# Shaping a minibinder against an ABM domain-containing protein

The target is an ABM domain-containing protein from Oscillospiraceae.

Target sequence: MKQFVEVHYFVKDGKRDEFYSAILESGIAEASRAEEGNEKYDYYFSPNNENEVLLIELWASDEAVQEHGQSPHFKELGELKQQYVADVVIKRYEVT

Starting binder: MKLKLKDLKTKDDFLELMDEAEEYAEEYGDIGEDAEEVYYFVIDIIKEALKNGNIKYVKDKEKYQ

This is the structural model for those sequences.
Amino acid sequence: MKQFVEVHYFVKDGKRDEFYSAILESGIAEASRAEEGNEKYDYYFSPNNENEVLLIELWASDEAVQEHGQSPHFKELGELKQQYVADVVIKRYEVT
Amino acid sequence: MKLKLKDLKTKDDFLELMDEAEEYAEEYGDIGEDAEEVYYFVIDIIKEALKNGNIKYVKDKEKYQ
């Protein structure tokens, strides 16, 4: 069953553009989109919170999400989150 | 900007609307006044899909990643 993931990154003050640039330059977004079973990996900037960026993910299966969580680029993302992100809210859904 | 929750009734409608949001964001970029409407459109798609049962919250499970 397809997995839809809604990720709200609340970035440290003034660091949203820098965080997003680091993600792109590190190749994390490109690598995530290239994973088997990835169907969407899109960023949207919040207009009312200059420190919030929304990531929308779509995966073909639960197994695809598990593989993503074990990837080298996911571990690299973890390091960028420690550097740039103050808080994360993750909501995960099954598409029915 | 003019994104709308037109015909969200099925899971295919949900997926199509999410693709429309992506296409709109690519055309107008991630920043600026046009980007503002896309963020809210995405949020509204998710809320409507959840309300209609086209997506369901996954309990628990995974640690925060």

Every structure and outcome here reflects how a computational model sees the interface, and none is a laboratory measurement.

## The second helix and its surroundings

Q: Binder I46, in the second helix, rests against target F4, E6 and Y93. Binder I55, in the strand, lies on target Y93 and V95, while E62 in the binder's tail has no regular partner. What do I46W, I55Y and E62Q do together?

A: The variant ranks far worse, so the starting design remains the current lead. No reliable placement on the target emerges. Large aromatic rings may overcrowd spaces that suit isoleucine, though no single replacement can be blamed.

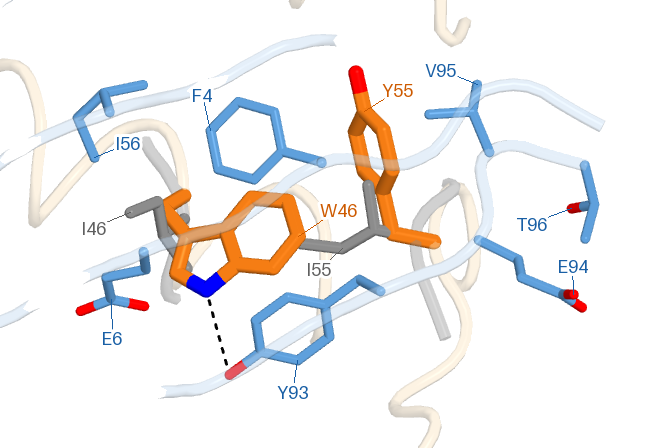
I46W and I55Y near target F4, E6, Y93 and V95, with old side chains gray, new ones orange and target residues blue. The close-ups each come from a single predicted structure, whose polar contacts are dashed; the discussion ignores those that don't recur across predictions.

Q: In the binder's second helix, V38 touches target Y44 and L50 touches target Y93. How does a variant with V38I and L50I fare?

A: Predicted affinity is essentially unchanged, and neither replacement is kept. Each isoleucine inherits its predecessor's partner, although binder I46 loses touch with Y93. These tyrosines seem indifferent to small changes in aliphatic shape.

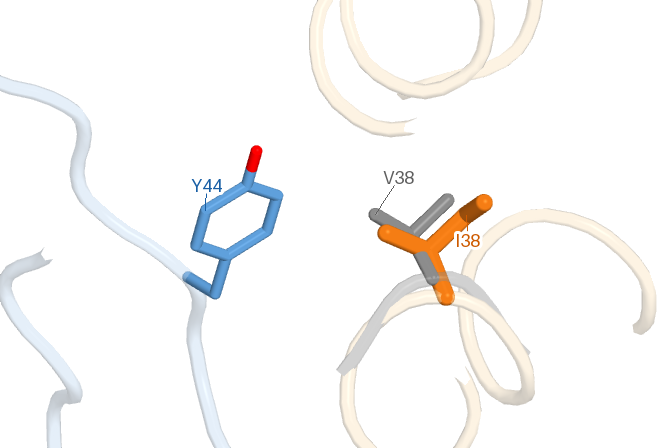
V38I beside target Y44.

Q: Among the binder's loop residues, I31 leans on target F45, N54 hydrogen-bonds through its backbone to target T96, and Q65 grazes target F74, K81 and I90. What follows from I31W, N54E and Q65W?

A: The ranking holds about level, and the current lead stays. W65 settles against target V5, V65 and I90 and hydrogen-bonds to E57 and, through backbone, K81. E54 keeps its backbone bonds. However, W31 has no lasting contact and binder L15 leaves target K2, so gains and losses may cancel.

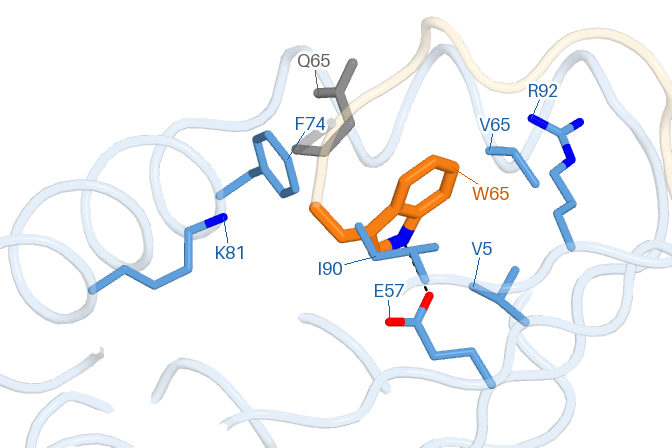
Q65W among target V5, E57, V65, K81 and I90.

Q: Binder F14, in the first helix, sits on target F4 and V95. Binder Y39, in the second, spans target Y44 through P47, E52 and L54, with a hydrogen bond to E52, and tail residue Y64 brushes target I90. What about F14Y, Y39M and Y64V?

A: This set is computed to be strongly unfavorable and is dropped. The binder's position becomes uncertain. Y39M is a plausible cause, since methionine offers neither a broad ring nor a hydroxyl, but the other replacements may contribute.

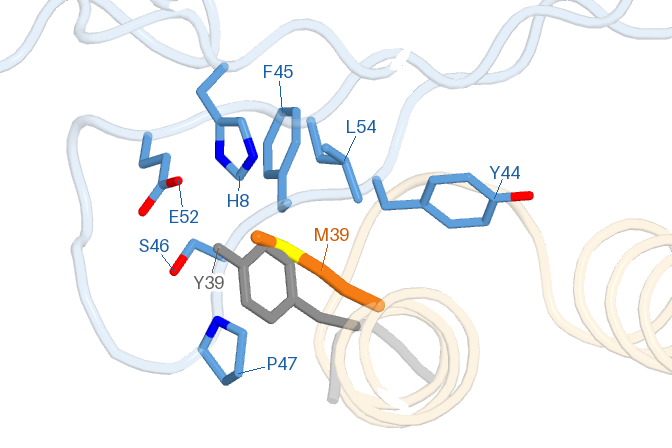
Y39M with target Y44, F45, P47, E52 and L54.

## The strand and the first helix

Q: Binder Y40 contacts target P47 and hydrogen-bonds to N48. Just past the strand, binder V58 pairs its backbone with target R92 and lies along R92, Y93 and E94. What if Y40Q and V58D accompany F14Y, at the position facing target F4 and V95?

A: Predicted affinity falls sharply, and nothing is carried forward. Y14 has no stable contact, Q40 only skims N48, and D58 keeps just the backbone bond. Binder L15 also leaves target K2 and L58. The lost packing probably outweighs new contacts from binder I43 to target L54 and binder K61 to target D62.

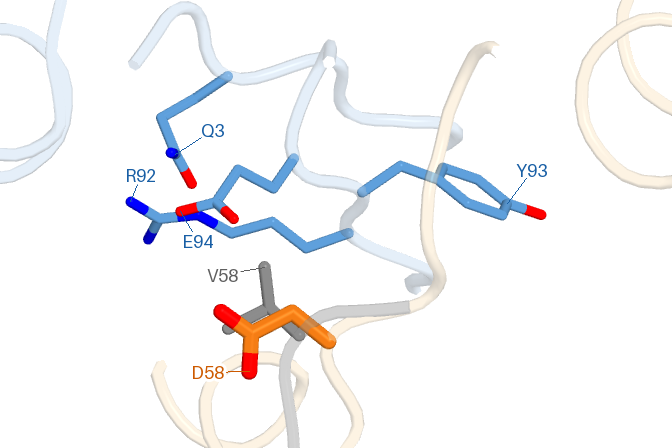
V58D alongside target R92, Y93 and E94.

Q: Binder D19, in the first helix, forms a salt bridge with target K40, and binder I55 covers target Y93 and V95. How do D19W and I55N compare?

A: They rank far below the current lead and are discarded. Without a trustworthy predicted arrangement, the explanation rests on chemistry: tryptophan cannot pair charges with lysine, and polar asparagine is probably a poor cover for a hydrophobic patch.

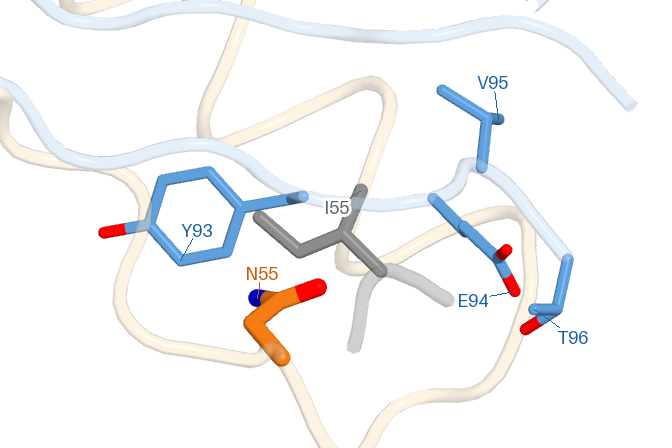
I55N near target Y93 and V95, with the variant laid onto the earlier design's pose.

Q: Binder M18 reaches from the first helix to target F4, K40 and I56, and its neighbor A21 only just meets target Y44. Binder I46 faces target F4, E6 and Y93. What comes of M18F, A21W and I46M?

A: A large fall in predicted affinity leaves the current lead in place. The variant cannot be positioned with confidence. The added rings may disturb how the helices fit together, and flexible methionine may fill the space at 46 less well than branched isoleucine.

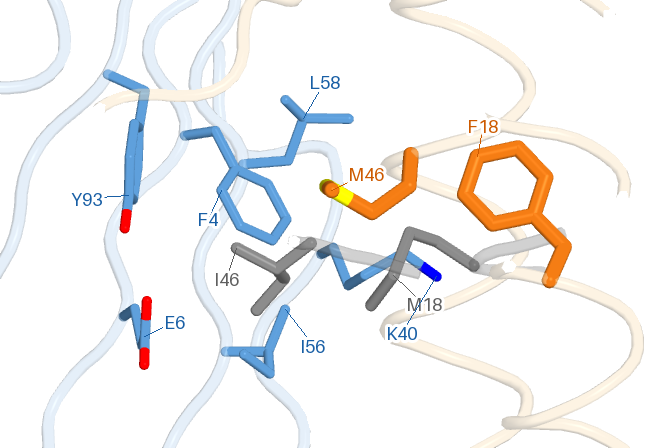
I46M and M18F near target F4, K40, I56 and Y93, with the variant laid onto the earlier design's pose.

Q: In the first helix, binder E22 makes a salt bridge with target K40 but also presses against the like-charged D42. What happens when E22A is combined with I55R, at the strand position over target Y93 and V95?

A: The variant ranks worse and is set aside. A22 makes a backbone hydrogen bond to target Y44, while R55 finds no consistent partner. Binder Y57 and K59 now pair with target T96 and E94, suggesting that the strand slips out of register without its hydrophobic anchor. The first helix also loses contacts with target K2, I56 and V95.

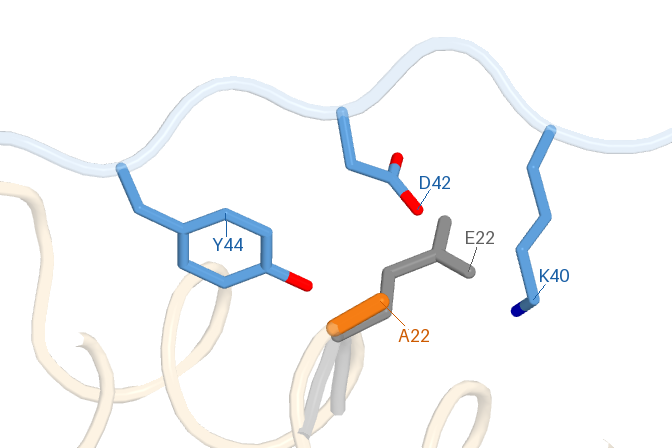
E22A facing target K40, D42 and Y44.

## The tail and the charged patch

Q: Binder L50 meets target Y93, and binder Y64 makes only glancing contact with target I90. What is the effect of L50M with Y64F?

A: The pair is computed to be roughly neutral and is not adopted. M50 stays on Y93, and F64 nestles against target V5, V65 and R92. The contacts do not explain why this extra packing brings no gain.

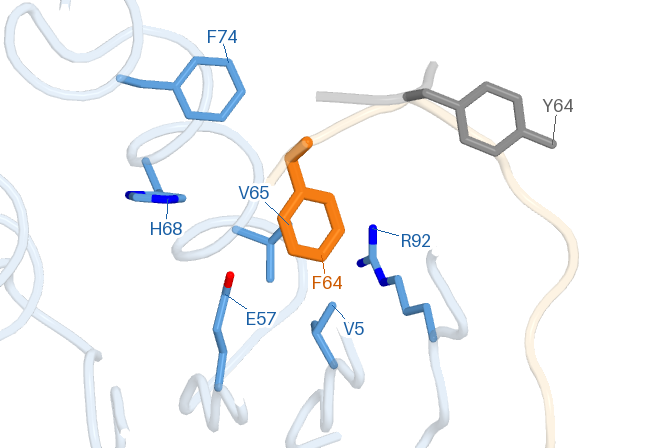
Y64F near target V5, V65 and R92, with the old binder laid onto the new pose.

Q: Binder E22 still lies by target K40 and D42, and binder N54 holds target T96 through its backbone. Where do E22R and N54V leave the design?

A: Predicted affinity rises, and this variant becomes the current lead. R22 forms a salt bridge with D42, while V54 preserves the backbone bonds to T96. Relieving the repulsion between acidic side chains is the likeliest reason, although valine's preference for extended backbones may also help.

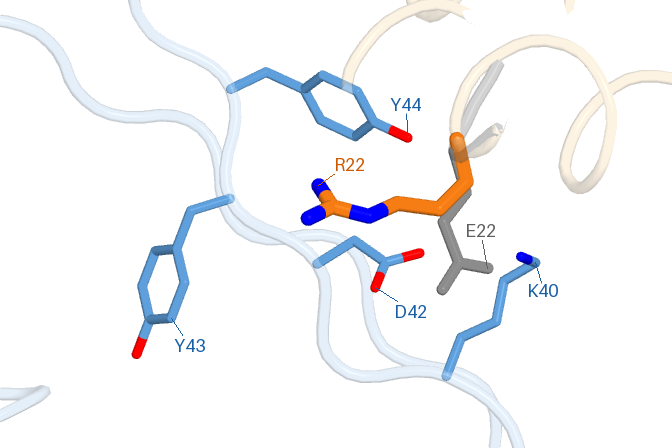
E22R with target K40, D42 and Y44.

Q: In this lead, binder F14 contacts target F4 and V95, and binder I31 lightly touches target F45. Strand residue K56 pairs with the backbone of target E94 and rests on T96. How do F14Y, I31F and K56Y perform?

A: They are computed to be unfavorable, so the current lead stands. Y14 and Y56 retain the earlier contacts, and binder F31 and D30 both lie against F45. These contacts do not account for the decline. Every variant containing F14Y has ranked worse, which casts suspicion on the added hydroxyl without isolating it.

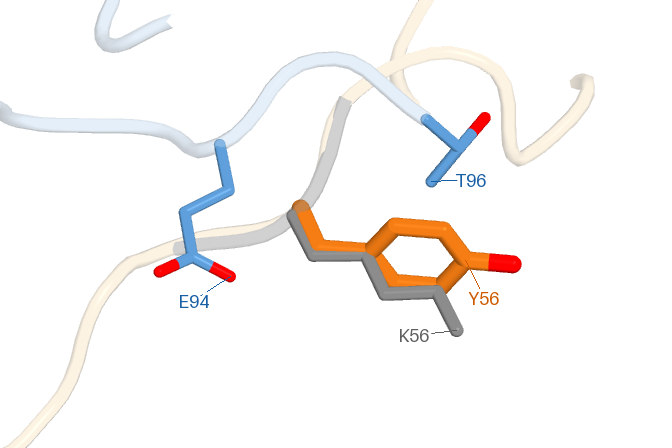
K56Y next to target E94 and T96.

Q: Binder R22 pairs with target D42, and binder K61 skims target R92. In the current lead, binder Y64 sits among target V5, E57, V65, H68 and I90, hydrogen-bonding to E57 and H68. What do R22H, K61E and Y64K bring?

A: The variant ranks about the same and is not retained. H22 hydrogen-bonds to D42, E61 pairs its backbone with I90, and K64 has no settled contact. Histidine may be an adequate partner for D42, and the tyrosine's contacts appear either dispensable or compensated.

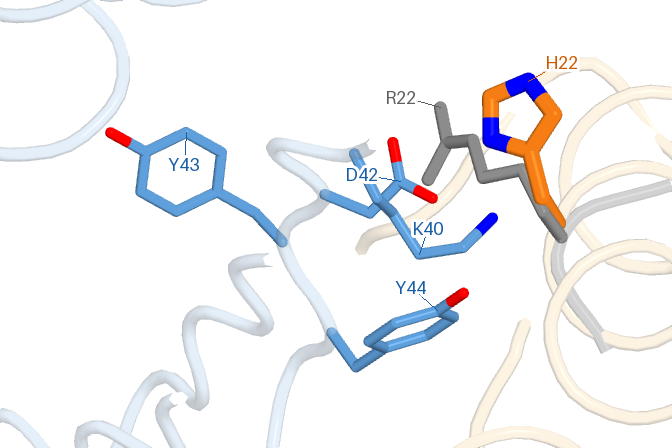
R22H opposite target K40, D42 and Y44.

Q: With binder R22 bridging to target D42 and binder L50 lying on target Y93, what results from R22N and L50P?

A: Predicted affinity falls steeply, and both are rejected. N22 hardly reaches target K40, D42 or Y44, and P50 loses Y93. The salt bridge from binder D19 to K40 disappears, as does packing of binder I46 on Y93 and binder Y39 on target E52. Proline lacks the backbone hydrogen that a helix relies on, so distortion is a likely contributor, perhaps alongside asparagine's short reach.

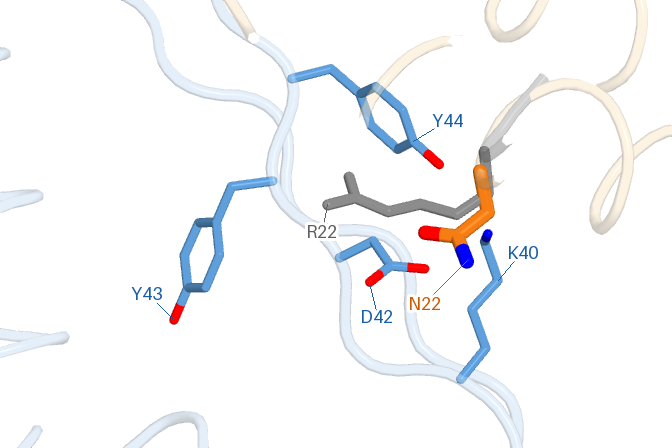
R22N near target K40, D42 and Y44.

## The connecting loop and the helical face

Q: Binder M18 touches target F4 and K40, while D30, in the loop between the binder's helices, has no regular contact. Binder Y64 occupies the site around target V5, E57 and H68. How does a variant with M18L, D30I and Y64A rank?

A: It ranks better and takes over as the current lead. L18 keeps the same partners, I30 lies against target Y20 and F45, and A64 only brushes its surroundings. In the binder's tail, K61 gains a salt bridge with target D62, and E62 and K63 gain hydrogen bonds to target R92 and I90. Covering the aromatic patch with isoleucine plausibly helps, but its share cannot be separated from those of L18 and the rearranged tail.

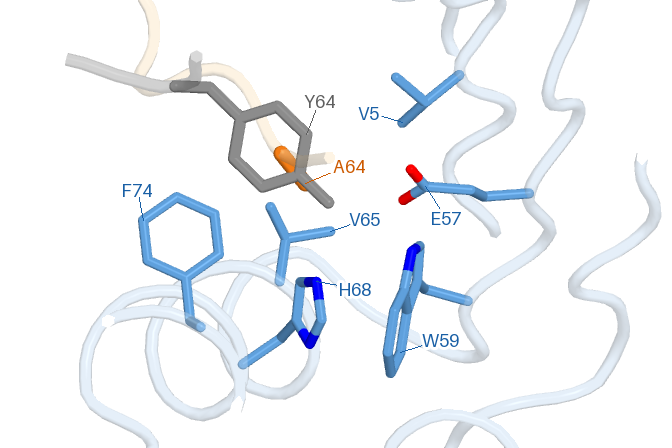
Y64A among target V5, E57, V65 and H68, with the old binder laid onto the new pose.

Q: Binder V38 abuts target Y44, and binder I46 fits against target F4, E6 and Y93. What do V38W and I46N change?

A: The combination is computed to be highly unfavorable and goes no further. W38 still contacts Y44. N46 keeps F4 and hydrogen-bonds to E6 but loses Y93. Some new packing appears elsewhere, yet a polar group in this largely hydrophobic site probably costs more, and tryptophan's bulk may add strain.

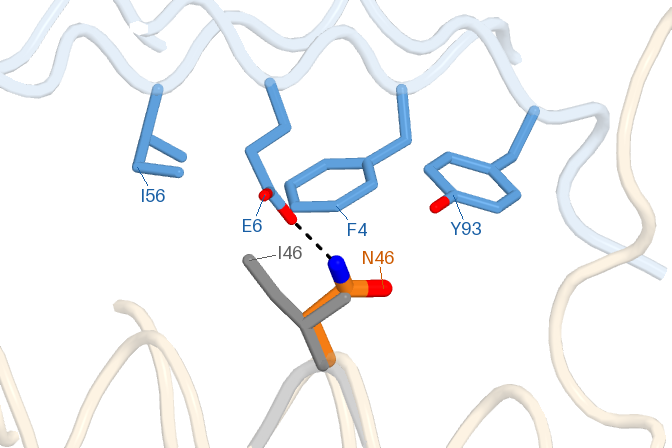
I46N with target F4, E6, I56 and Y93.

Q: Binder L15, in the first helix, touches target L58, and binder L50 touches target Y93. What happens with L15E and L50E?

A: Predicted affinity barely moves, and the current lead is unchanged. E15 keeps L58, reaches target K40 and forms a salt bridge with K2, but also approaches the negatively charged E39. E50 still rests on Y93. Attraction and repulsion may offset each other, as may scattered gains and losses elsewhere.

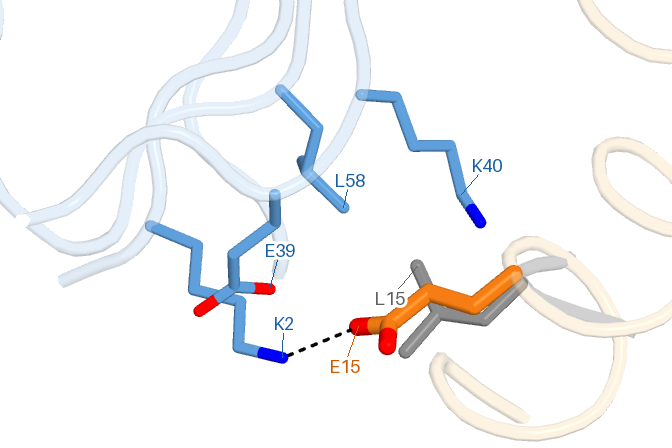
L15E amid target K2, E39, K40 and L58.

## The whole interface

The best design overall carries M18L, E22R, D30I, N54V and Y64A. It ranks better than the start, and its interface is predicted with confidence.

Final binder: MKLKLKDLKTKDDFLELLDEAREYAEEYGIIGEDAEEVYYFVIDIIKEALKNGVIKYVKDKEKAQ

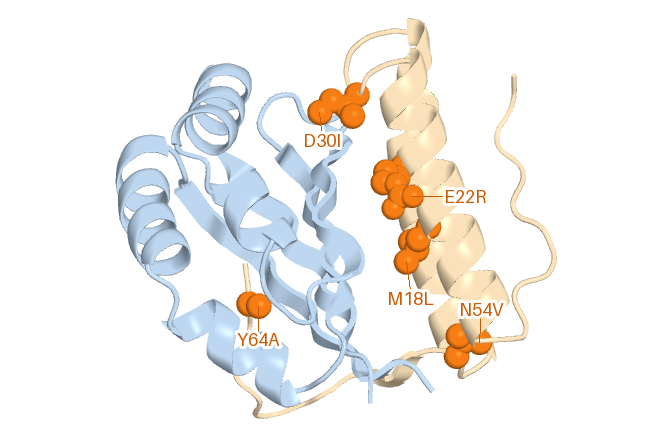
The final complex, with the target pale blue, the binder pale orange and side chains that differ from the start as orange spheres.

Because every variant combines replacements, preferences at single positions are inferences. The predictions favor a hydrophobic core over target F4, Y93 and V95, built from binder F14, leucine or methionine at 18, and isoleucines at 46 and 55. Beside it, they favor keeping binder Y39 and Y40, whose side chains combine packing around target P47 with hydrogen bonds to E52 and N48. Binder positions 54, 56 and 58 pair their backbones with target T96, E94 and R92, and valine at 58 adds packing that aspartate lacks.

Around this core, the predictions favor an acid at binder 19 for target K40, arginine or histidine at binder 22 for target D42, and a hydrophobic side chain at binder 30 for target Y20 and F45. R22 touches D42 without a salt bridge in the final design, so removing the acid may matter more than pairing charges. Binder positions 15, 50 and 64 tolerate varied chemistry, and extra contacts from aromatic tail residues do not reliably raise predicted affinity.

The predictions disfavor variants with bulkier or polar residues at binder 46 and 55, tyrosine at 14, added large rings at 18, 19, 21 or 38, or proline in the helix at 50.